The starting design was a 125-residue nanobody directed at an HTH HARE-type domain-containing protein from Pseudonocardiaceae. The structures and outcomes described here are unverified predictions from a structural model, not measurements.

Target sequence: MAETLTAQEVAQWMANQVSEHGELYQEDALHLIEKNFGEEFTEQKDNGSWGIASAVLKAFTSLTTETVVWVKGERYWRPREDGDAPGRSQDA

Starting nanobody: QVQLVESGGGSVQAGGSLRLSCAASGYTSGLIAMGWFRQAPGKEREGVAALITFGGRTYYADSVKGRFTVSLDNAKNTVYLQMNSLKPEDTALYYCAAAVALRGLSPLEASDFYWGQGTQVTVSA

The two are predicted to dock like this:
């Protein structure tokens, strides 16, 4: 049986989207991940909404610790900028 | 939309080597996998070797592991298949394939491929 993609590989795709396009909205990423890679990389969250699988998000955060920030009010990722506060989350 | 052009096929004796090339052109920005399939006379088309375009992980059929190497030149959107230690059972029409979606399938088993026209590889005993 041929192997399917891993969460790490989908996380690498997310990183490439941020670097290539300068931004990646969470809703767009969820849609594209389901479409391009399959439902196994999505999951229903505790609040009942659908989201990106936790394994993918963990891998993405680990891969991009120094290079990508989350803009929590707007719910998207972008490259880290010199003026950003320490840490992953930035205020809009 | 996507055009795939293979080259490098031919005839060799068993134990020999060949290198196939496949250049992708057209709307290539959405490609997430590229690779090679083959079809021998009387058999179904099968995945041989493939890779994902955004991380470089490679996938091989068990029958070619250790003998074939797939690689990608990202700047040219060109995928290669280096075939070493060729055997008569490798004789087949080799197709380049590219995918914009895997839908939970392996790159060796994905269903939504663009296909090249194929290049013949013939390995004589």
């Amino acid at each position: 049986m041929a192997e399917t993609l891993t969460a790490q590989e989908v996380a690498q795709w997310m990183a490439n989207q941020v670097s290539e396009h300068g931004e990646l909205y969470q809703e767009d990423a969820l849609h594209l991940i389901e479409k391009n890679f399959g439902e196994e990389f999505t999951e229903q969250k505790d609040n009942g909404s659908w989201g990106i699988a936790s394994a993918v998000l963990k891998a993405f955060t680990s891969l991009t610790t120094e290079t990508v920030v989350w803009v929590k009010g707007e719910r998207y990722w972008r490259p880290r900028e010199d003026g950003d506060a320490p840490g992953r989350s930035q205020d809009a | 939309q996507v055009q795939l052009v293979e080259s490098g096929g031919g005839s060799v004796q068993a134990g020999g080597s060949l290198r196939l090339s496949c250049a992708a052109s057209g709307y290539t920005s959405g490609l997430i996998a590229m690779g090679w399939f083959r079809q021998a006379p009387g058999k179904e088309r099968e995945g041989v070797a493939a890779l994902i375009t955004f991380g470089g992980r490679t996938y091989y059929a068990d029958s070619v592991k250790g003998r074939f190497t797939v690689s990608l030149d990202n700047a040219k959107n060109t995928v290669y298949l280096q075939m070493n230690s060729l055997k008569p059972e490798d004789t087949a029409l080799y197709y380049c394939a590219a995918a914009v979606a895997l839908r939970g399938l392996s790159p060796l088993e994905a269903s939504d491929f663009y296909w090249g026209q194929g290049t013949q590889v013939t390995v004589s005993a």

Residues are numbered sequentially along each chain, not by an antibody scheme. In CDR2, Ile52 lay against the target's Leu5 and Glu9, and Phe54 against its Glu9, Trp13 and Phe37. Arg57 formed salt bridges with target Glu3 and Glu9, and Tyr59 hydrogen-bonded to that same Glu9. CDR3 residues 102 to 104 made backbone hydrogen bonds with target Asn36 and Phe37, while residues 106 to 109 rested along the target's N-terminal loop. From CDR1, Ile32 also met target Asn36 and Phe37.

Each step was compared with its parent, the best design up to that point.

## Step 1: E109Y

The binder bearing E109Y was predicted to stick to the target worse than the parent. Glu109, in CDR3, had rested against target Ala2. The variant could not be placed reliably, so whether the lost charge or the added ring mattered was unclear.

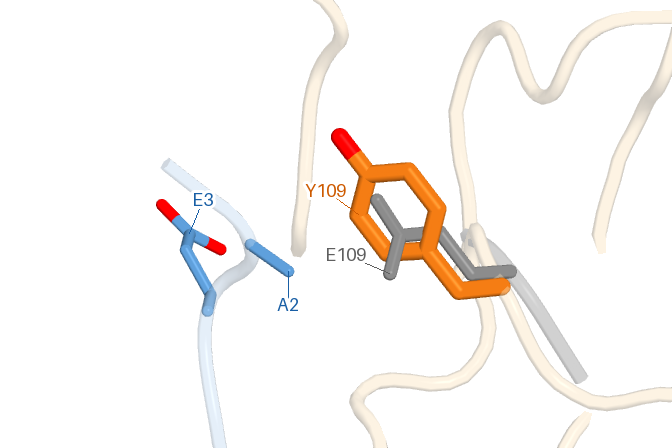
E109Y near target Ala2 and Glu3, with the old side chain gray, the new one orange and target residues blue. Here and below, any dashes link polar atoms that lie close in one sampled model; the text follows the consensus of the predictions, so the two can differ.

## Step 2: F54Y/S106P

With F54Y/S106P, predicted affinity decreased. Phe54 had occupied the patch around target Trp13, and Ser106 had hydrogen-bonded to the backbone of target Glu3. Tyrosine adds a hydroxyl, while proline removes one and constrains the loop. No dependable binding mode emerged, and neither substitution could be singled out.

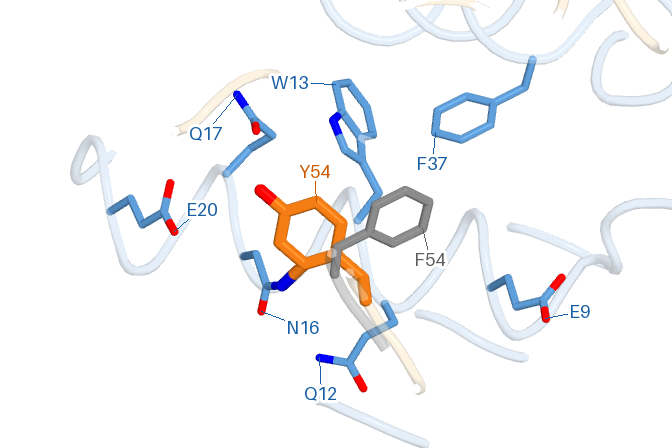
F54Y with target residues including Glu9, Trp13, Asn16 and Phe37.

## Step 3: R103F

The R103F variant's computed affinity was lower than the parent's. Arg103, in CDR3, had bonded to target Asn36 through its backbone, which phenylalanine could also do in principle. Yet the variant's placement was uncertain, suggesting that the side chain mattered too.

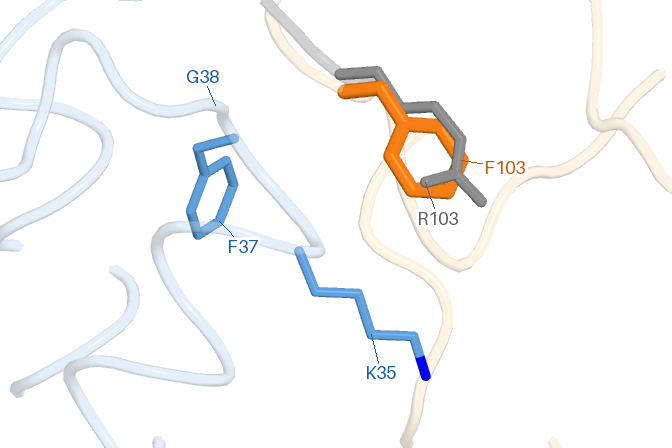
R103F beside target Lys35, Phe37 and Gly38.

## Step 4: E109S

E109S diminished predicted binding and left the complex poorly defined. A small replacement had now failed like a large one, hinting that glutamate's charge or its influence on the loop was useful. Its contact with target Ala2 did not explain this.

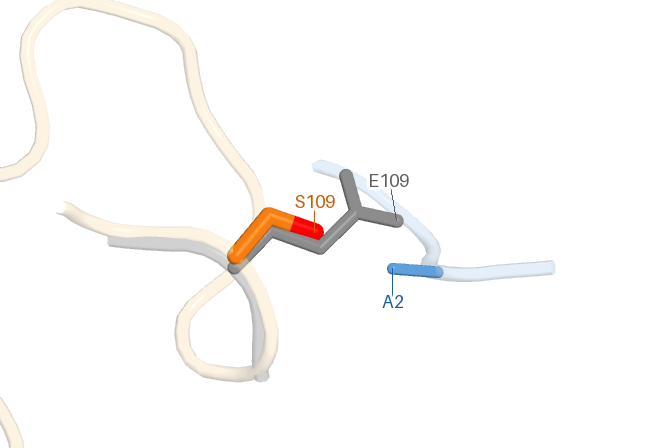
E109S beside target Ala2.

## Step 5: G55S

The G55S binder was expected to hold the target less well than the parent. Gly55, in CDR2, had only grazed target Gln12, and the variant had no reliable orientation. Glycine permits backbone angles that other residues disfavor, which this loop may have needed.

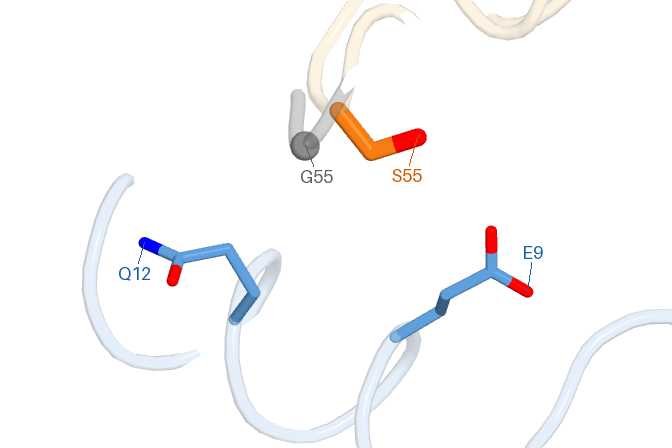
G55S near target Glu9 and Gln12.

## Step 6: A101Y/G104D

Modelled affinity fell with A101Y/G104D. In CDR3, Ala101 had brushed target Lys35 and Asn36, and Gly104 had made a backbone hydrogen bond with target Phe37. Either larger side chain might have disturbed this close approach, but the resulting complex was too uncertain to say.

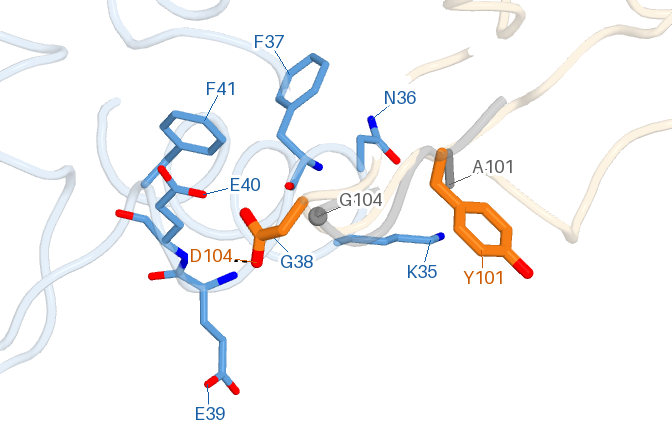
A101Y/G104D alongside the target stretch from Lys35 to Phe41.

## Step 7: R103K

The R103K variant's predicted affinity was about the same as the parent's, so arginine stayed. The backbone bond to target Asn36 gave way to light contact with target residues Lys35 to Gly38. Since lysine was tolerated and phenylalanine was not, a flexible, positive side chain seemed to suit this position, plausibly because the target is acidic.

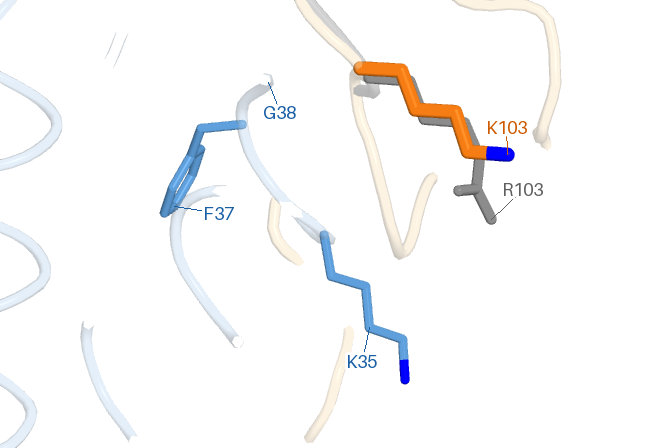
R103K beside target Lys35, Phe37 and Gly38.

## Step 8: L102I

L102I preserved predicted binding without displacing the parent. Like leucine, Ile102 touched target Leu5 and shared a backbone hydrogen bond with target Asn36. The binder's Arg103 gained a bond to the backbone of target Lys35, while its Ser106 and Pro107 lost their hold on the N-terminal loop. An aliphatic residue of equal size apparently sufficed.

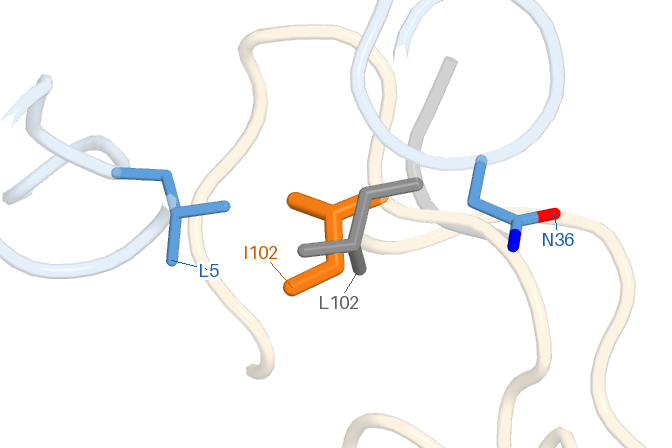
L102I with target Leu5 and Asn36.

## Step 9: I52H

The binder carrying I52H was predicted to bind more weakly than the parent. Ile52 had lain against target Leu5 and Glu9, and the histidine variant settled into no trustworthy position. A flat, polar ring was probably a poor substitute for an aliphatic group beside leucine.

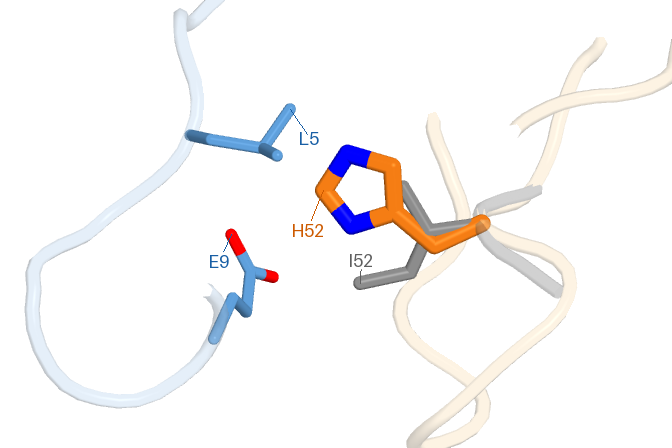
I52H near target Leu5 and Glu9, with the variant laid onto the parent's pose.

## Step 10: L105Q

With L105Q, predicted affinity increased, and the variant became the parent. Both leucine and glutamine at this CDR3 position merely skimmed target Thr4, so the effect was probably indirect. The binder's Arg103 gained a salt bridge with target Glu34 and hydrogen bonds to the backbone of Glu34 and Lys35. These may have outweighed the contacts lost between binder Ile32, Gly104 and Pro107 and target Asn36, Phe37 and Leu5, respectively.

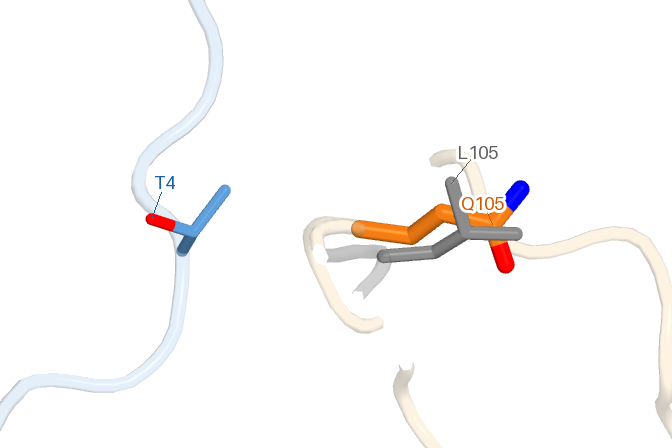
L105Q beside target Thr4.

## Step 11: S106D

Computed affinity for the S106D variant roughly matched the parent's, and serine was retained. Aspartate kept both the contact with target Ala2 and the hydrogen bond to the backbone of target Glu3, so a short polar residue seemed adequate even when charged. Binder Ile52 lost touch with target Glu9, and binder Glu109 with target Ala2, at no evident cost.

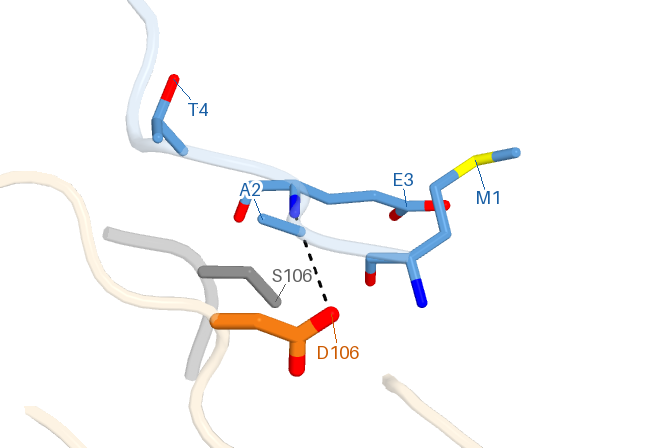
S106D alongside target Met1 to Thr4.

## Step 12: G55N/Q105L

G55N/Q105L weakened predicted binding and gave no credible arrangement of the complex. The binder's Gly55 and Gln105 had only lightly touched target Gln12 and Thr4, respectively. The pair reversed the gain of step 10 and again removed the CDR2 glycine, so either change could have been responsible.

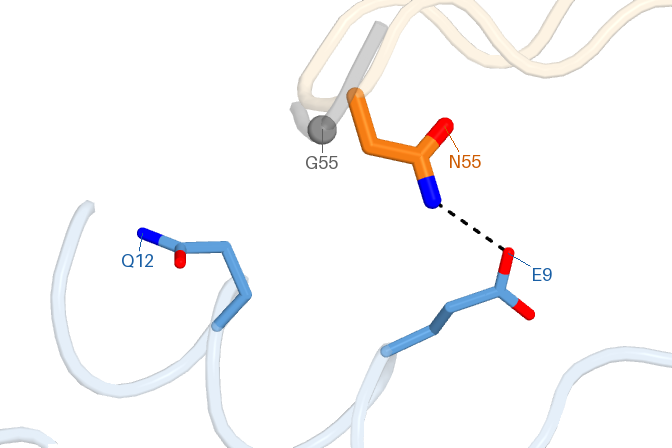
G55N near target Glu9 and Gln12.

## Step 13: S106T

The binder bearing S106T was expected to grip the target better than the parent, and replaced it. Serine had touched target Ala2 and bonded to the Glu3 backbone; threonine instead lay against Glu3, whose backbone now bonded to binder Tyr59. Meanwhile, binder Ile52 lost contact with target Glu9, Arg57 its salt bridge to target Glu3, and Leu102 its contact with target Leu5. The added methyl group may have improved the local fit, although these mixed changes offered no clear explanation.

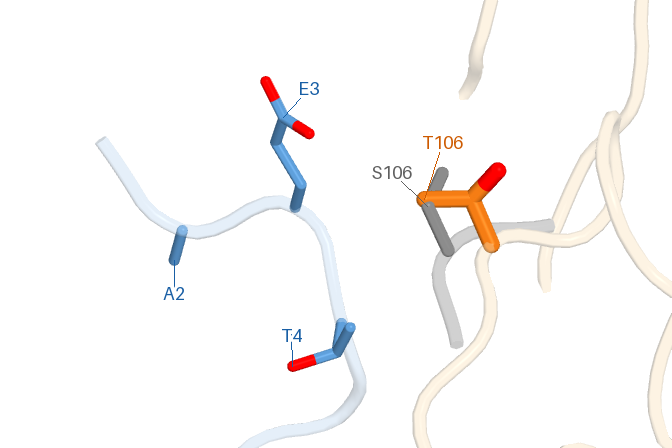
S106T beside target Ala2, Glu3 and Thr4.

## Step 14: F54N

With F54N, modelled affinity stayed about level, and the parent was kept. The binder shifted, exchanging the ring's contacts with target Leu5, Glu9, Trp13 and Phe37 for hydrogen bonds to target Asn16 and Gln17. The backbones of binder Gly30 and Gly55 bonded to target Lys35 and Asn16, respectively, while Ile52, Arg57 and Tyr59 lost contacts with the N-terminal loop. Polar bonds in a different pose apparently compensated for the lost hydrophobic packing.

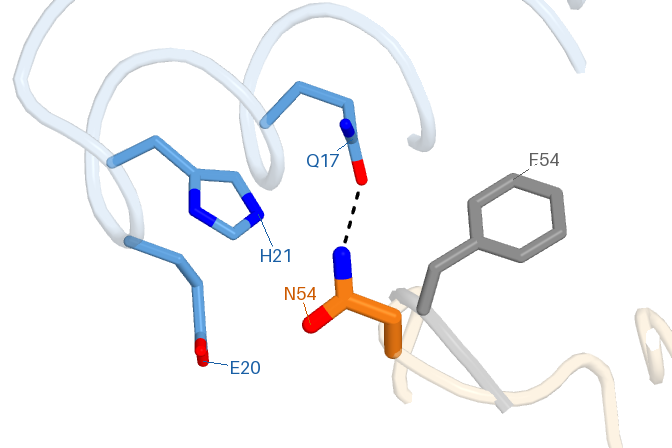
F54N near target Gln17, Glu20 and His21, with the old binder laid onto the new pose.

## Step 15: L102F

The L102F variant's predicted affinity was far lower than the parent's. Phenylalanine reached target Leu5, but the backbone hydrogen bond to target Asn36 disappeared. Isoleucine had kept both, suggesting that the ring was too bulky to let CDR3 lie properly against the target.

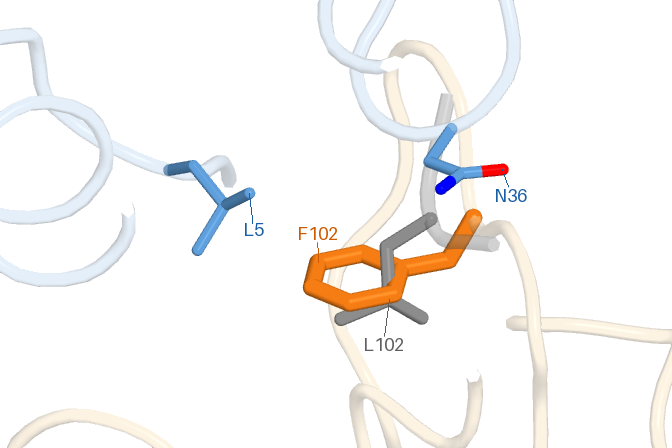
L102F with target Leu5 and Asn36.

## Step 16: A99P/V100F

A99P/V100F enhanced predicted binding and was carried forward. In CDR3, position 99 made no lasting target contact before or after, and position 100 remained at the fringe of target Asn36. However, binder Ile32 regained target Asn36, and binder Leu102 regained target Leu5. The pair may have braced the loop, though their separate contributions were unknown.

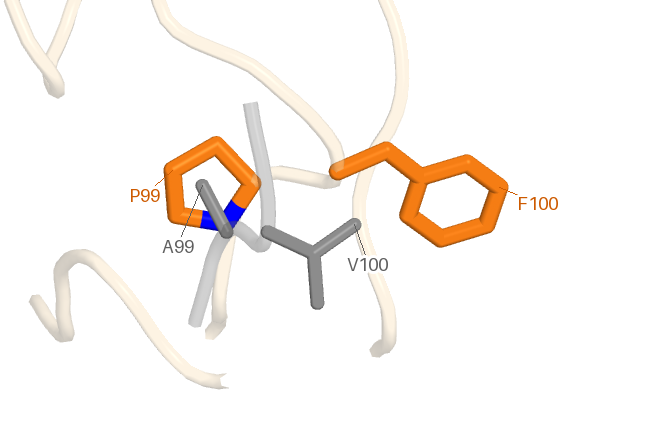
A99P/V100F, with no target residue close enough to be drawn.

## Step 17: F54Y

The binder bearing F54Y alone was predicted to stick far worse than the parent, and was set aside. Tyrosine kept target Trp13 but left Leu5, Glu9 and Phe37 for Gln12 and Asn16, hydrogen-bonding to the latter. Binder Ser29 reached target Glu20 and His21, and target Leu5 exchanged binder Ile52 for Ile32. The hydroxyl probably fitted the hydrophobic patch poorly, and the new arrangement, unlike that of the smaller asparagine, did not compensate.

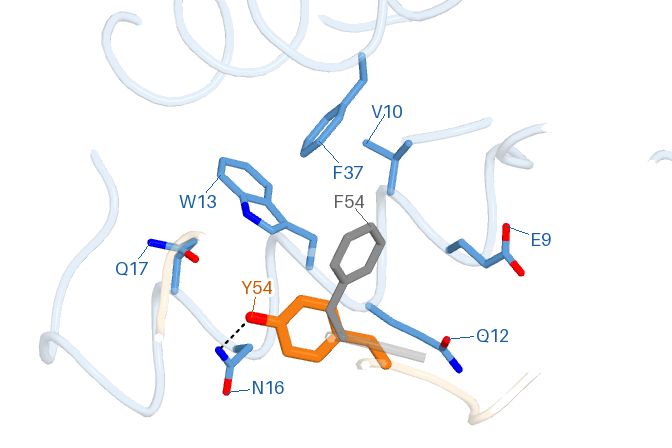
F54Y with target residues including Gln12, Trp13, Asn16 and Phe37.

## What the target favored

The best design came from step 16 and carried A99P/V100F/L105Q/S106T. Its predicted binding was far better than the starting design's, although the modelled interface was only moderately certain.

Final nanobody: QVQLVESGGGSVQAGGSLRLSCAASGYTSGLIAMGWFRQAPGKEREGVAALITFGGRTYYADSVKGRFTVSLDNAKNTVYLQMNSLKPEDTALYYCAAPFALRGQTPLEASDFYWGQGTQVTVSA

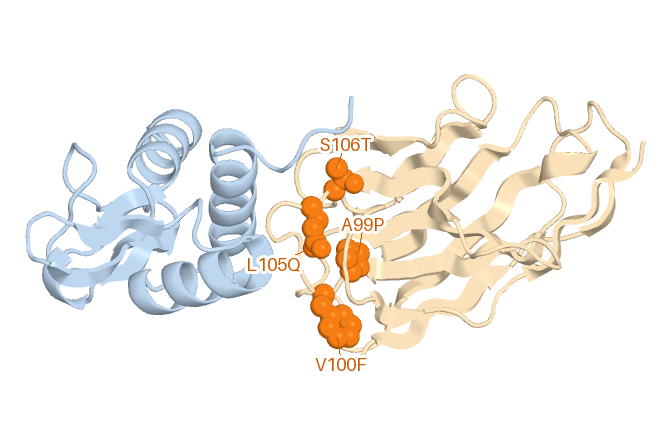
The whole final complex, with the target pale blue, the binder pale orange and side chains that differ from the start as orange spheres.

The predictions favored hydrophobic cover for the target's Leu5, Trp13 and Phe37, supplied by the binder's Ile32, Ile52, Phe54 and Leu102. Position 54 suited phenylalanine, with asparagine comparable in a shifted pose, and position 102 suited leucine or isoleucine with its backbone bonded to target Asn36. Around this core, binder Arg57 paired with target Glu3 and Glu9, Tyr59 bonded to the Glu3 backbone, and arginine or lysine at 103 lay near target Lys35 and Gly38.

Elsewhere in CDR3, the predictions preferred glutamine at 105, threonine at 106 and the Pro99/Phe100 pair, all with little direct target contact. They argued against tyrosine at 54, phenylalanine at 102 or 103, histidine at 52, enlarging 101 and 104 together, and the replacements tried for Gly55 and Glu109.